The target is a TonB C-terminal domain-containing protein from Hymenobacter, possibly just one domain of it. Its site consists of an exposed β-strand edge and the helical surface beside it.

Target sequence: MRQIWYAILMGAGCLVAGPAQAQSGDGLYAAPGHLITFPHKLPPPAPRPDAVVSPILPRFWHDEVNGRTRASEFYKFMSQYLKYPKPAIDAGMVGRIFVRLTVGPNGRVNGAQVVGRQVASRLAAPPTPAAMSAATAALEAETLRIFWAARFQVAKNRADTVTVSASYQIE

Starting 73-residue minibinder: DDEWPDVNVRYNRKTGKLTYGFIRIIRKAKDTLIVTVEKDGKVTRYEVTKDQVDQLPEEVRDFVKFFWEFNDQ

This is the structural model for those sequences.
């Protein structure tokens, strides 16, 4: 579990704030395709009253029996709700969004910030910078929307920070 | 025993359908990873060293390279 925490330390600079923050994460990645900087201030994700219902998920980053089963429950939850935003489809935008989650002792997510991205357009004619920026913002907002909705098991006297990602591909 | 999970969503332009998978990296040893790819209900397991990352499918190579950049000491 310590290496999950290391992902947070390396990727973050750790100054980005929670979901009410207009900034996305400060991490920059060199990746195949394109380096995309943080050209926008994100509004907080709008709550959707009927969009996402989380079960009580295990804290998969803890060392317990059958680690695959524990992570699989989180990713089954994500796969039920994670969508491909239309602006990203239209821009041909693919890649990964890395999020630092903070989970409080009561099992609620009380921090979720984008700490990095590896995204690129797969269109032959590149989209405008504005379209790429809007597509990137849409991917980040969708990823954050689901991660903020996650609920985890209560853990006495423990707040955990973990880095997880969502990836988006077009075929 | 380190684990790096990634949920994967794929959009098919011809059908408009979404499909889902996930990728899981588990560090087996200092230089060896187990990479599990689940797609369309099919689970494929790879065991690769740092020098063998090019043997992985393209869709997971960058994720695995990032794992090493973050965790290689």
């Amino acid at each position: 579990m310590r290496q999950i925490w290391y992902a947070i330390l390396m990727g973050a600079g750790c100054l980005v704030a929670g979901p009410a923050q207009a900034q996305s994460g400060d991490g920059l990645y060199a990746a195949p395709g394109h380096l995309i900087t943080f050209p926008h201030k994100l509004p907080p994700p709008a709550p959707r009253p009927d969009a996402v219902v989380s079960p009580i998920l295990p804290r998969f980053w803890h060392d317990e029996v059958n680690g695959r089963t524990r992570a699989s429950e989180f990713y089954k939850f994500m796969s039920q709700y994670l969508k491909y935003p239309k602006p990203a489809i239209d821009a041909g935008m693919v890649g990964r969004i890395f999020v630092r989650l903070t989970v409080g002792p009561n099992g609620r997510v009380n921090g979720a910030q984008v700490v990095g991205r590896q995204v690129a357009s797969r269109l032959a004619a590149p989209p405008t910078p504005a379209a790429m920026s809007a597509a990137t913002a849409a991917l980040e907002a969708e990823t954050l929307r689901i991660f903020w909705a996650a609920r985890f098991q209560v853990a006495k006297n423990r707040a955990d920070t973990v880095t997880v990602s969502a990836s988006y591909q077009i075929e | 025993d380190d684990e790096w999970p990634d949920v994967n969503v794929r959009y098919n332009r011809k059908t408009g359908k979404l499909t889902y998978g996930f990728i899981r990296i588990i560090r087996k040893a200092k230089d060896t990873l187990i990479v599990t790819v689940e797609k369309d209900g099919k689970v494929t397991r790879y065991e690769v060293t740092k020098d063998q990352v090019d043997q992985l499918p393209e869709e997971v190579r960058d994720f695995v390279k990032f794992f090493w950049e973050f965790n290689d000491q």

All structures and binding effects described here are computed predictions, not measurements. Each design is made from, and compared with, the best design so far.

Does P5L/D6L/V7N leave binding intact?

Prediction: No, it severely impairs binding. In the binder's first strand, Pro5 originally rests on target Phe60 and Val164, Asp6 forms a salt bridge with target Arg96, and Val7 touches target Met78 while pairing with the target strand. The variant cannot be placed reliably, so its contacts offer no explanation.

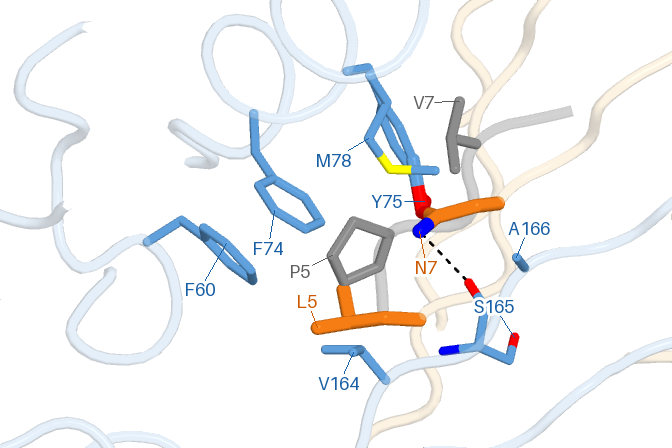
V7N and P5L near target Phe60, Met78 and Val164, with old side chains gray, new ones orange and target residues blue. These views use one predicted model apiece and draw its polar contacts as dashes; the text follows the consensus of the predictions, so the two can differ.

What's the likely effect of P5Y/D6T/F66N?

Prediction: Likely a large gain in binding, and all three substitutions carry forward. Binder Tyr5 keeps proline's partners, adds target Ala71 and Val162, and pairs its backbone with target Ser165. Binder Thr6 still hydrogen-bonds to that serine but loses the salt bridge. On the binder's helix, Asn66 trades packing against target Phe98 for a hydrogen bond to target Gln118. The broad tyrosine ring may help, but the pose shifts and no substitution is tested alone.

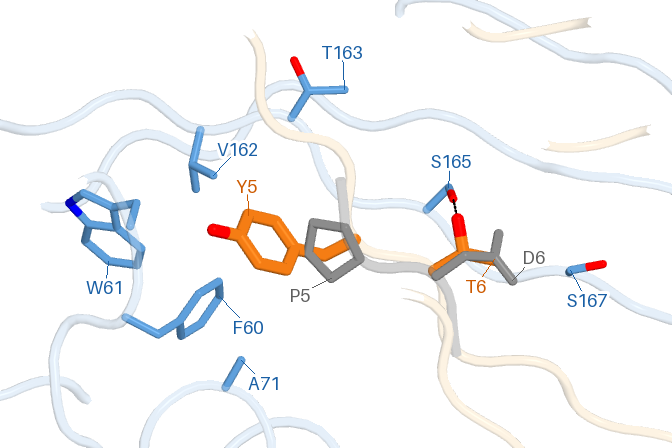
P5Y and D6T near target Phe60, Val162 and Ser165.

Does W4L/F63N make this a better or a worse binder?

Prediction: A much worse binder. Binder Leu4 keeps tryptophan's contact with target Phe98 but misses Thr163, while binder Asn63 hydrogen-bonds to target Arg96 instead of packing against it. Losing aromatic surface at either position could be responsible.

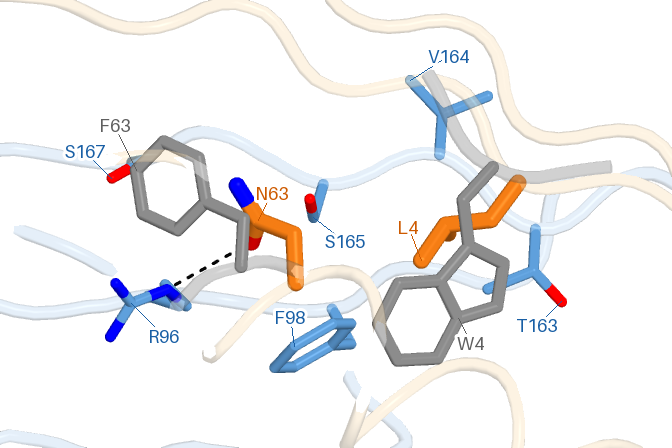
W4L and F63N near target Arg96, Phe98 and Thr163.

What's the verdict on V9F/R13K/T19R?

Prediction: Unfavourable, with much weaker binding. Binder Phe9 leaves target Tyr168 for Met78 and Ser79. Binder Lys13 stays against target Ile170 but loses arginine's hydrogen bonds with the Ile89 and Glu171 backbones. Binder position 19 only grazes the target either way, making the other substitutions likelier causes.

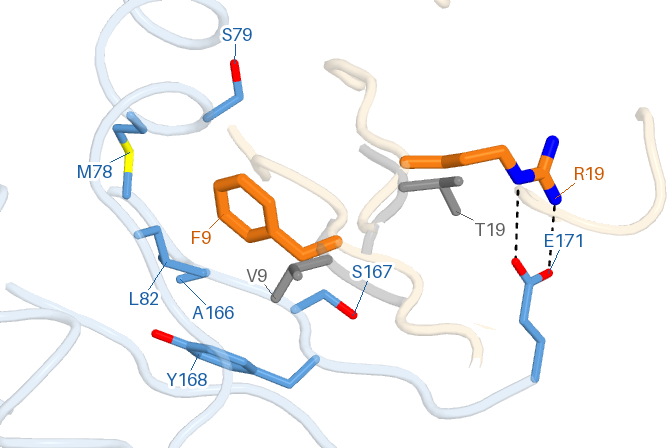
V9F and T19R near target Met78, Tyr168 and Glu171.

If the binder carried L18P/R24I, would its binding get stronger?

Prediction: No, it would weaken sharply. In the binder's second strand, Leu18 lies against target Lys83, and Arg24 against target Gly67 and Arg68. No dependable binding arrangement emerges for the variant. Proline lacks a backbone NH and may disrupt the strand, though that is conjecture.

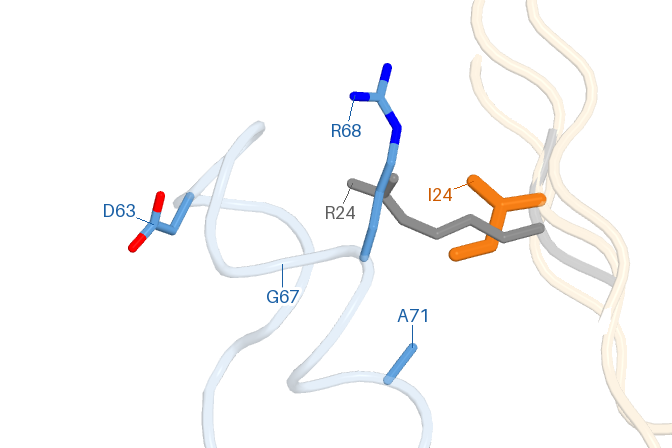
R24I near target Gly67 and Arg68.

Does L18D leave binding intact?

Prediction: No, it greatly impairs binding. Binder Asp18 exchanges leucine's packing against target Lys83 for a hydrogen bond to the target Tyr84 backbone. That bond apparently cannot repay the lost nonpolar contact and the cost of drawing a charge out of water.

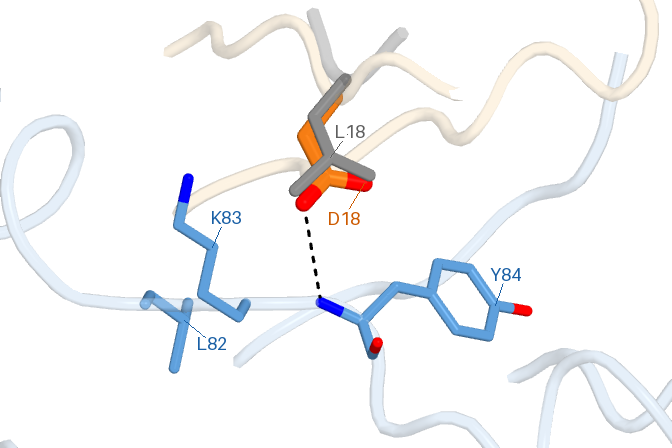
L18D near target Leu82, Lys83 and Tyr84.

What's the likely effect of G21V/R24D/F63D?

Prediction: Likely a loss in binding. Binder Asp24 and Asp63 form salt bridges with target Arg68 and Arg96 respectively, where their predecessors only pack. Binder position 21 still just brushes target Tyr75. The pose shifts and binder Tyr5 loses target Ala71 and Val164, which may outweigh the new charge pairs.

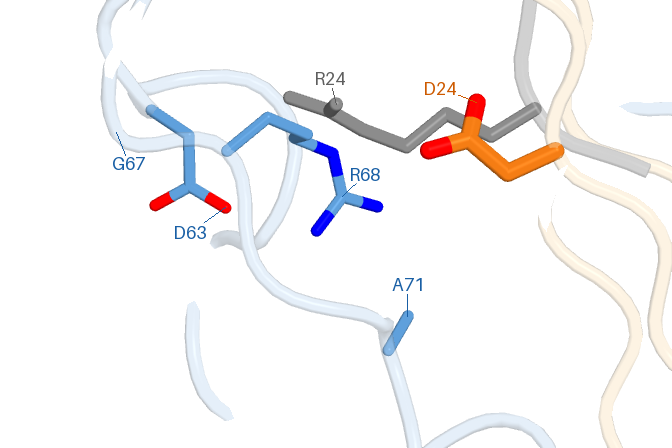
R24D near target Asp63 and Arg68.

Does V9I turn this into a better or a worse binder?

Prediction: A far worse binder. Binder Ile9 retains valine's backbone pairing and contacts with target Leu82 and Tyr168, and adds Lys83 and Tyr84. These contacts do not explain the loss, but the pose moves, suggesting that even one extra carbon is hard to accommodate here.

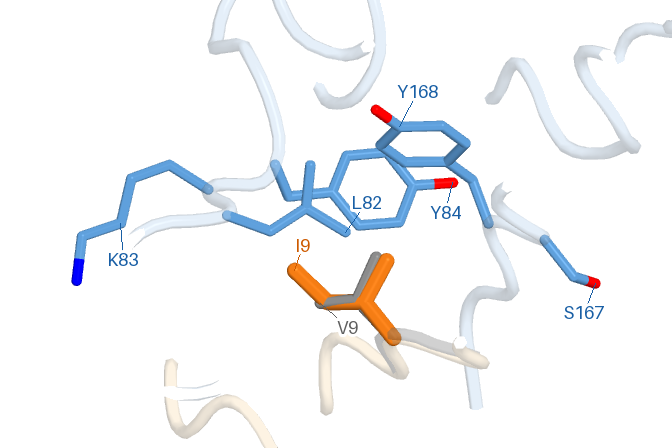
V9I near target Leu82, Tyr84 and Tyr168.

What's the verdict on E38I?

Prediction: Favourable: binding improves, and the substitution is kept. In the binder's third strand, Glu38 hydrogen-bonds to target Ser72 and touches Tyr75. Isoleucine gives up the bond but packs against both residues and target Ala71, with a shift in pose. This helical patch seems to suit a medium-sized nonpolar side chain.

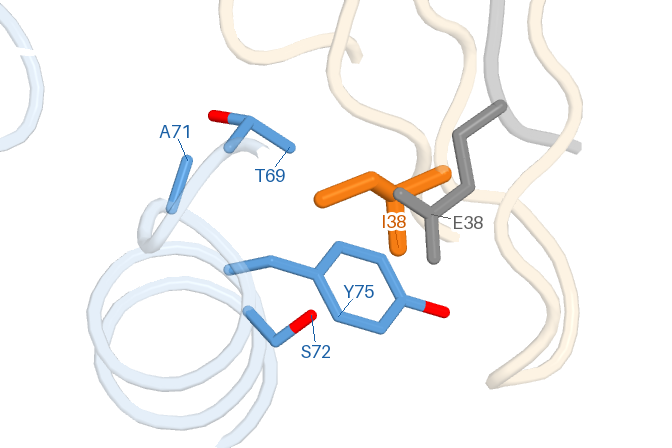
E38I near target Ala71, Ser72 and Tyr75.

If the binder carried N8L/N66S, would its binding get stronger?

Prediction: Yes, it would, and both substitutions carry forward. Binder Leu8 lies against target Ser167 and Gln169, giving up asparagine's hydrogen bonds to them. Binder Asn66, by now bonded to target Arg96, becomes a serine bonded to target Gln118. Binder Tyr5 and Thr6 also gain hydrogen bonds to target Ser165, so the pair may help seat the strand.

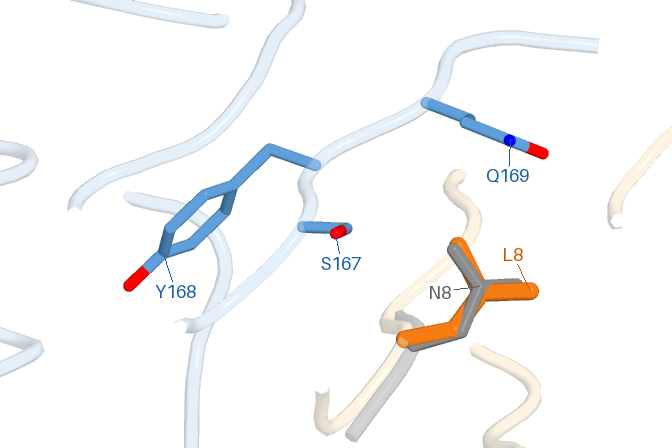
N8L near target Ser167 and Gln169.

Does V7P/Y11F/Y20F leave binding intact?

Prediction: No, binding suffers badly. Binder Pro7 loses valine's backbone hydrogen bond with target Ser165. Binder Phe20 loses both tyrosine's packing and its hydrogen bond at target Leu82, whereas binder Phe11 preserves contact with target Tyr84 and Ile89. The missing bonds are plausible causes.

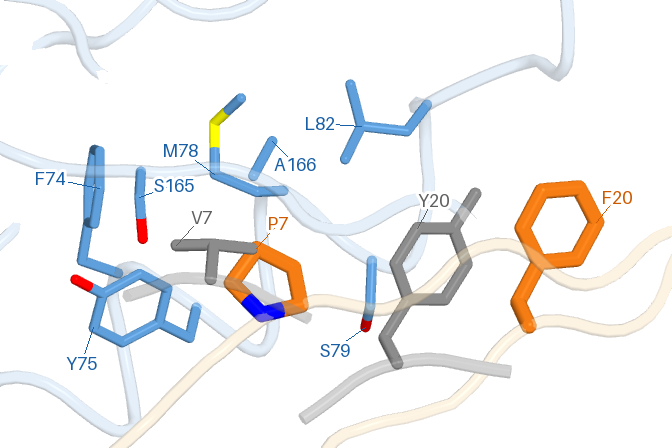
V7P and Y20F near target Met78, Leu82 and Ser165.

What's the likely effect of W4L/N12H/I38W?

Prediction: Likely a large loss in binding. Binder Leu4 loses target Phe98, and binder His12 scarcely reaches target Glu171, which asparagine rests against. Binder Trp38 keeps target Tyr75 but swaps Ala71 packing for a Ser72 hydrogen bond. Poorer packing at any of these positions could contribute.

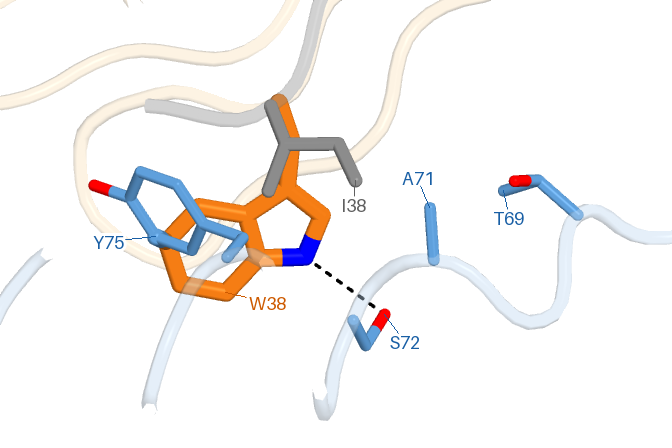
I38W near target Ala71, Ser72 and Tyr75.

Would you judge the binder better or worse with V9F/Y20F/I38R?

Prediction: Much worse. Binder Phe9 trades target Tyr84 for Met78 and Ala166, binder Phe20 loses the hydrogen bond to target Leu82, and binder Arg38 leaves target Ala71 and Tyr75 for Ser72. Excess bulk, a missing hydroxyl and charge on a nonpolar patch may each play a part.

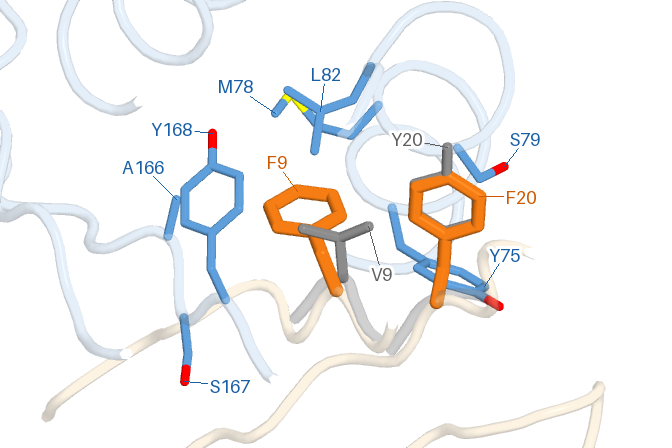
V9F and Y20F near target Met78, Leu82 and Tyr168.

What's the verdict on D62L/F63M?

Prediction: Unfavourable, with far weaker binding. Binder position 62 remains peripheral, and binder Met63 lies against target Arg96 as phenylalanine does. These local contacts explain little, although binder Tyr5 and Thr6 lose hydrogen bonds to the target strand.

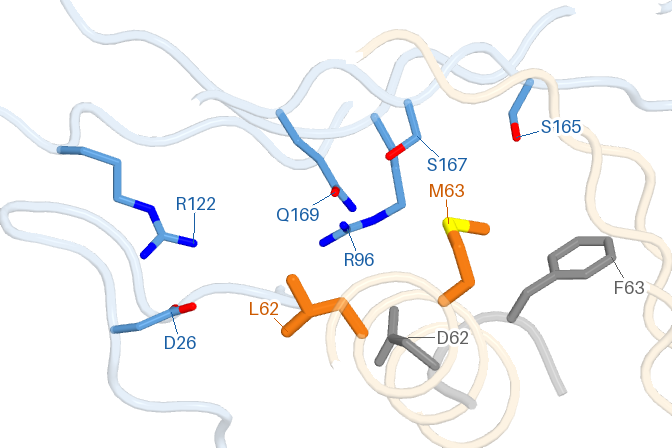
F63M and D62L near target Asp26 and Arg96.

If the binder carried V7P/Y20F/D62E, would its binding get stronger?

Prediction: No, it would weaken greatly. Binder Pro7 gains packing with target Phe147 and Ala166 but cannot donate the backbone hydrogen bond to Ser165. Binder Phe20 touches target Leu82 without bonding to it, and binder Glu62 loses aspartate's faint contact with target Arg96. Extra packing seems not to replace the lost bonds.

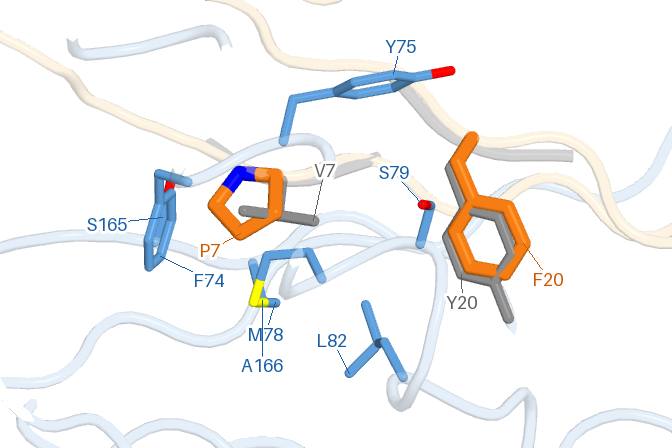
V7P and Y20F near target Leu82, Ser165 and Ala166.

Does R10K/D62P leave binding intact?

Prediction: No, it impairs binding. Binder Lys10 still touches target Gln169 and Glu171, but without arginine's hydrogen bond and salt bridge. Binder Pro62 makes no lasting target contact and may distort its own helix, so either substitution could be responsible.

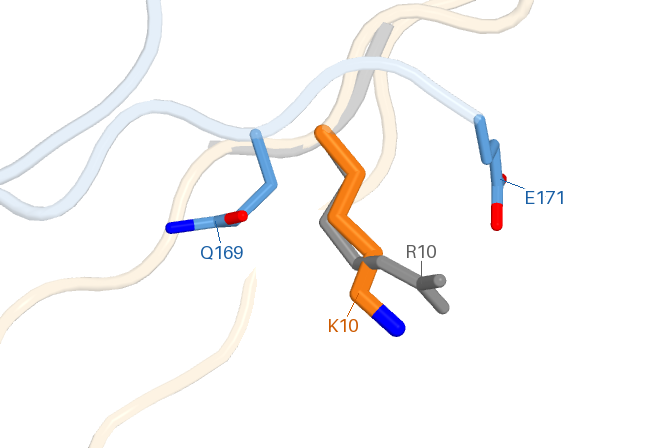
R10K near target Gln169 and Glu171.

The best design overall carries P5Y/D6T/N8L/E38I/F66S. Its interface is confidently modelled, and it is predicted to bind far better than the start.

Final sequence: DDEWYTVLVRYNRKTGKLTYGFIRIIRKAKDTLIVTVIKDGKVTRYEVTKDQVDQLPEEVRDFVKSFWEFNDQ

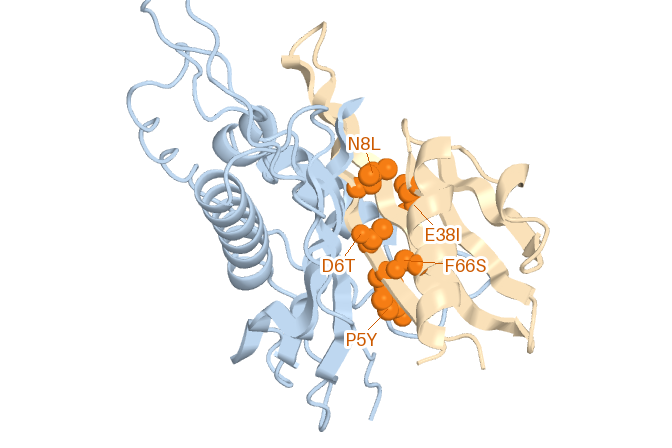
The final complex, with the target pale blue, the binder pale orange and side chains that differ from the start as orange spheres.

What does this target want from a binder?

The predictions favour a strand whose positions 5, 7, 9 and 11 pair with the target backbone from Ser165 to Glu171, extended by binder Arg13. Its side chains cover nonpolar surface: aromatic Tyr5 on target Phe60 and Trp61, Val7 on target Phe74 and Met78, compact Val9 on target Leu82 and Tyr168, and Tyr11 on target Tyr84 and Ile89. Between them, binder Thr6 offers hydrogen bonds, Leu8 packing, and Arg10 a salt bridge to target Glu171.

Single substitutions give the clearest predicted preferences: valine at binder position 9, leucine at 18 and isoleucine at 38. Combined substitutions suggest, less firmly, keeping aromatic rings at binder positions 4 and 63, a tyrosine hydroxyl at 20 and a small polar residue at 66. The predictions disfavour extra bulk at binder position 9, charge at 18 or 38 and, tentatively, proline in the contacting strands. They also caution against assuming that an added contact or salt bridge improves the whole interface.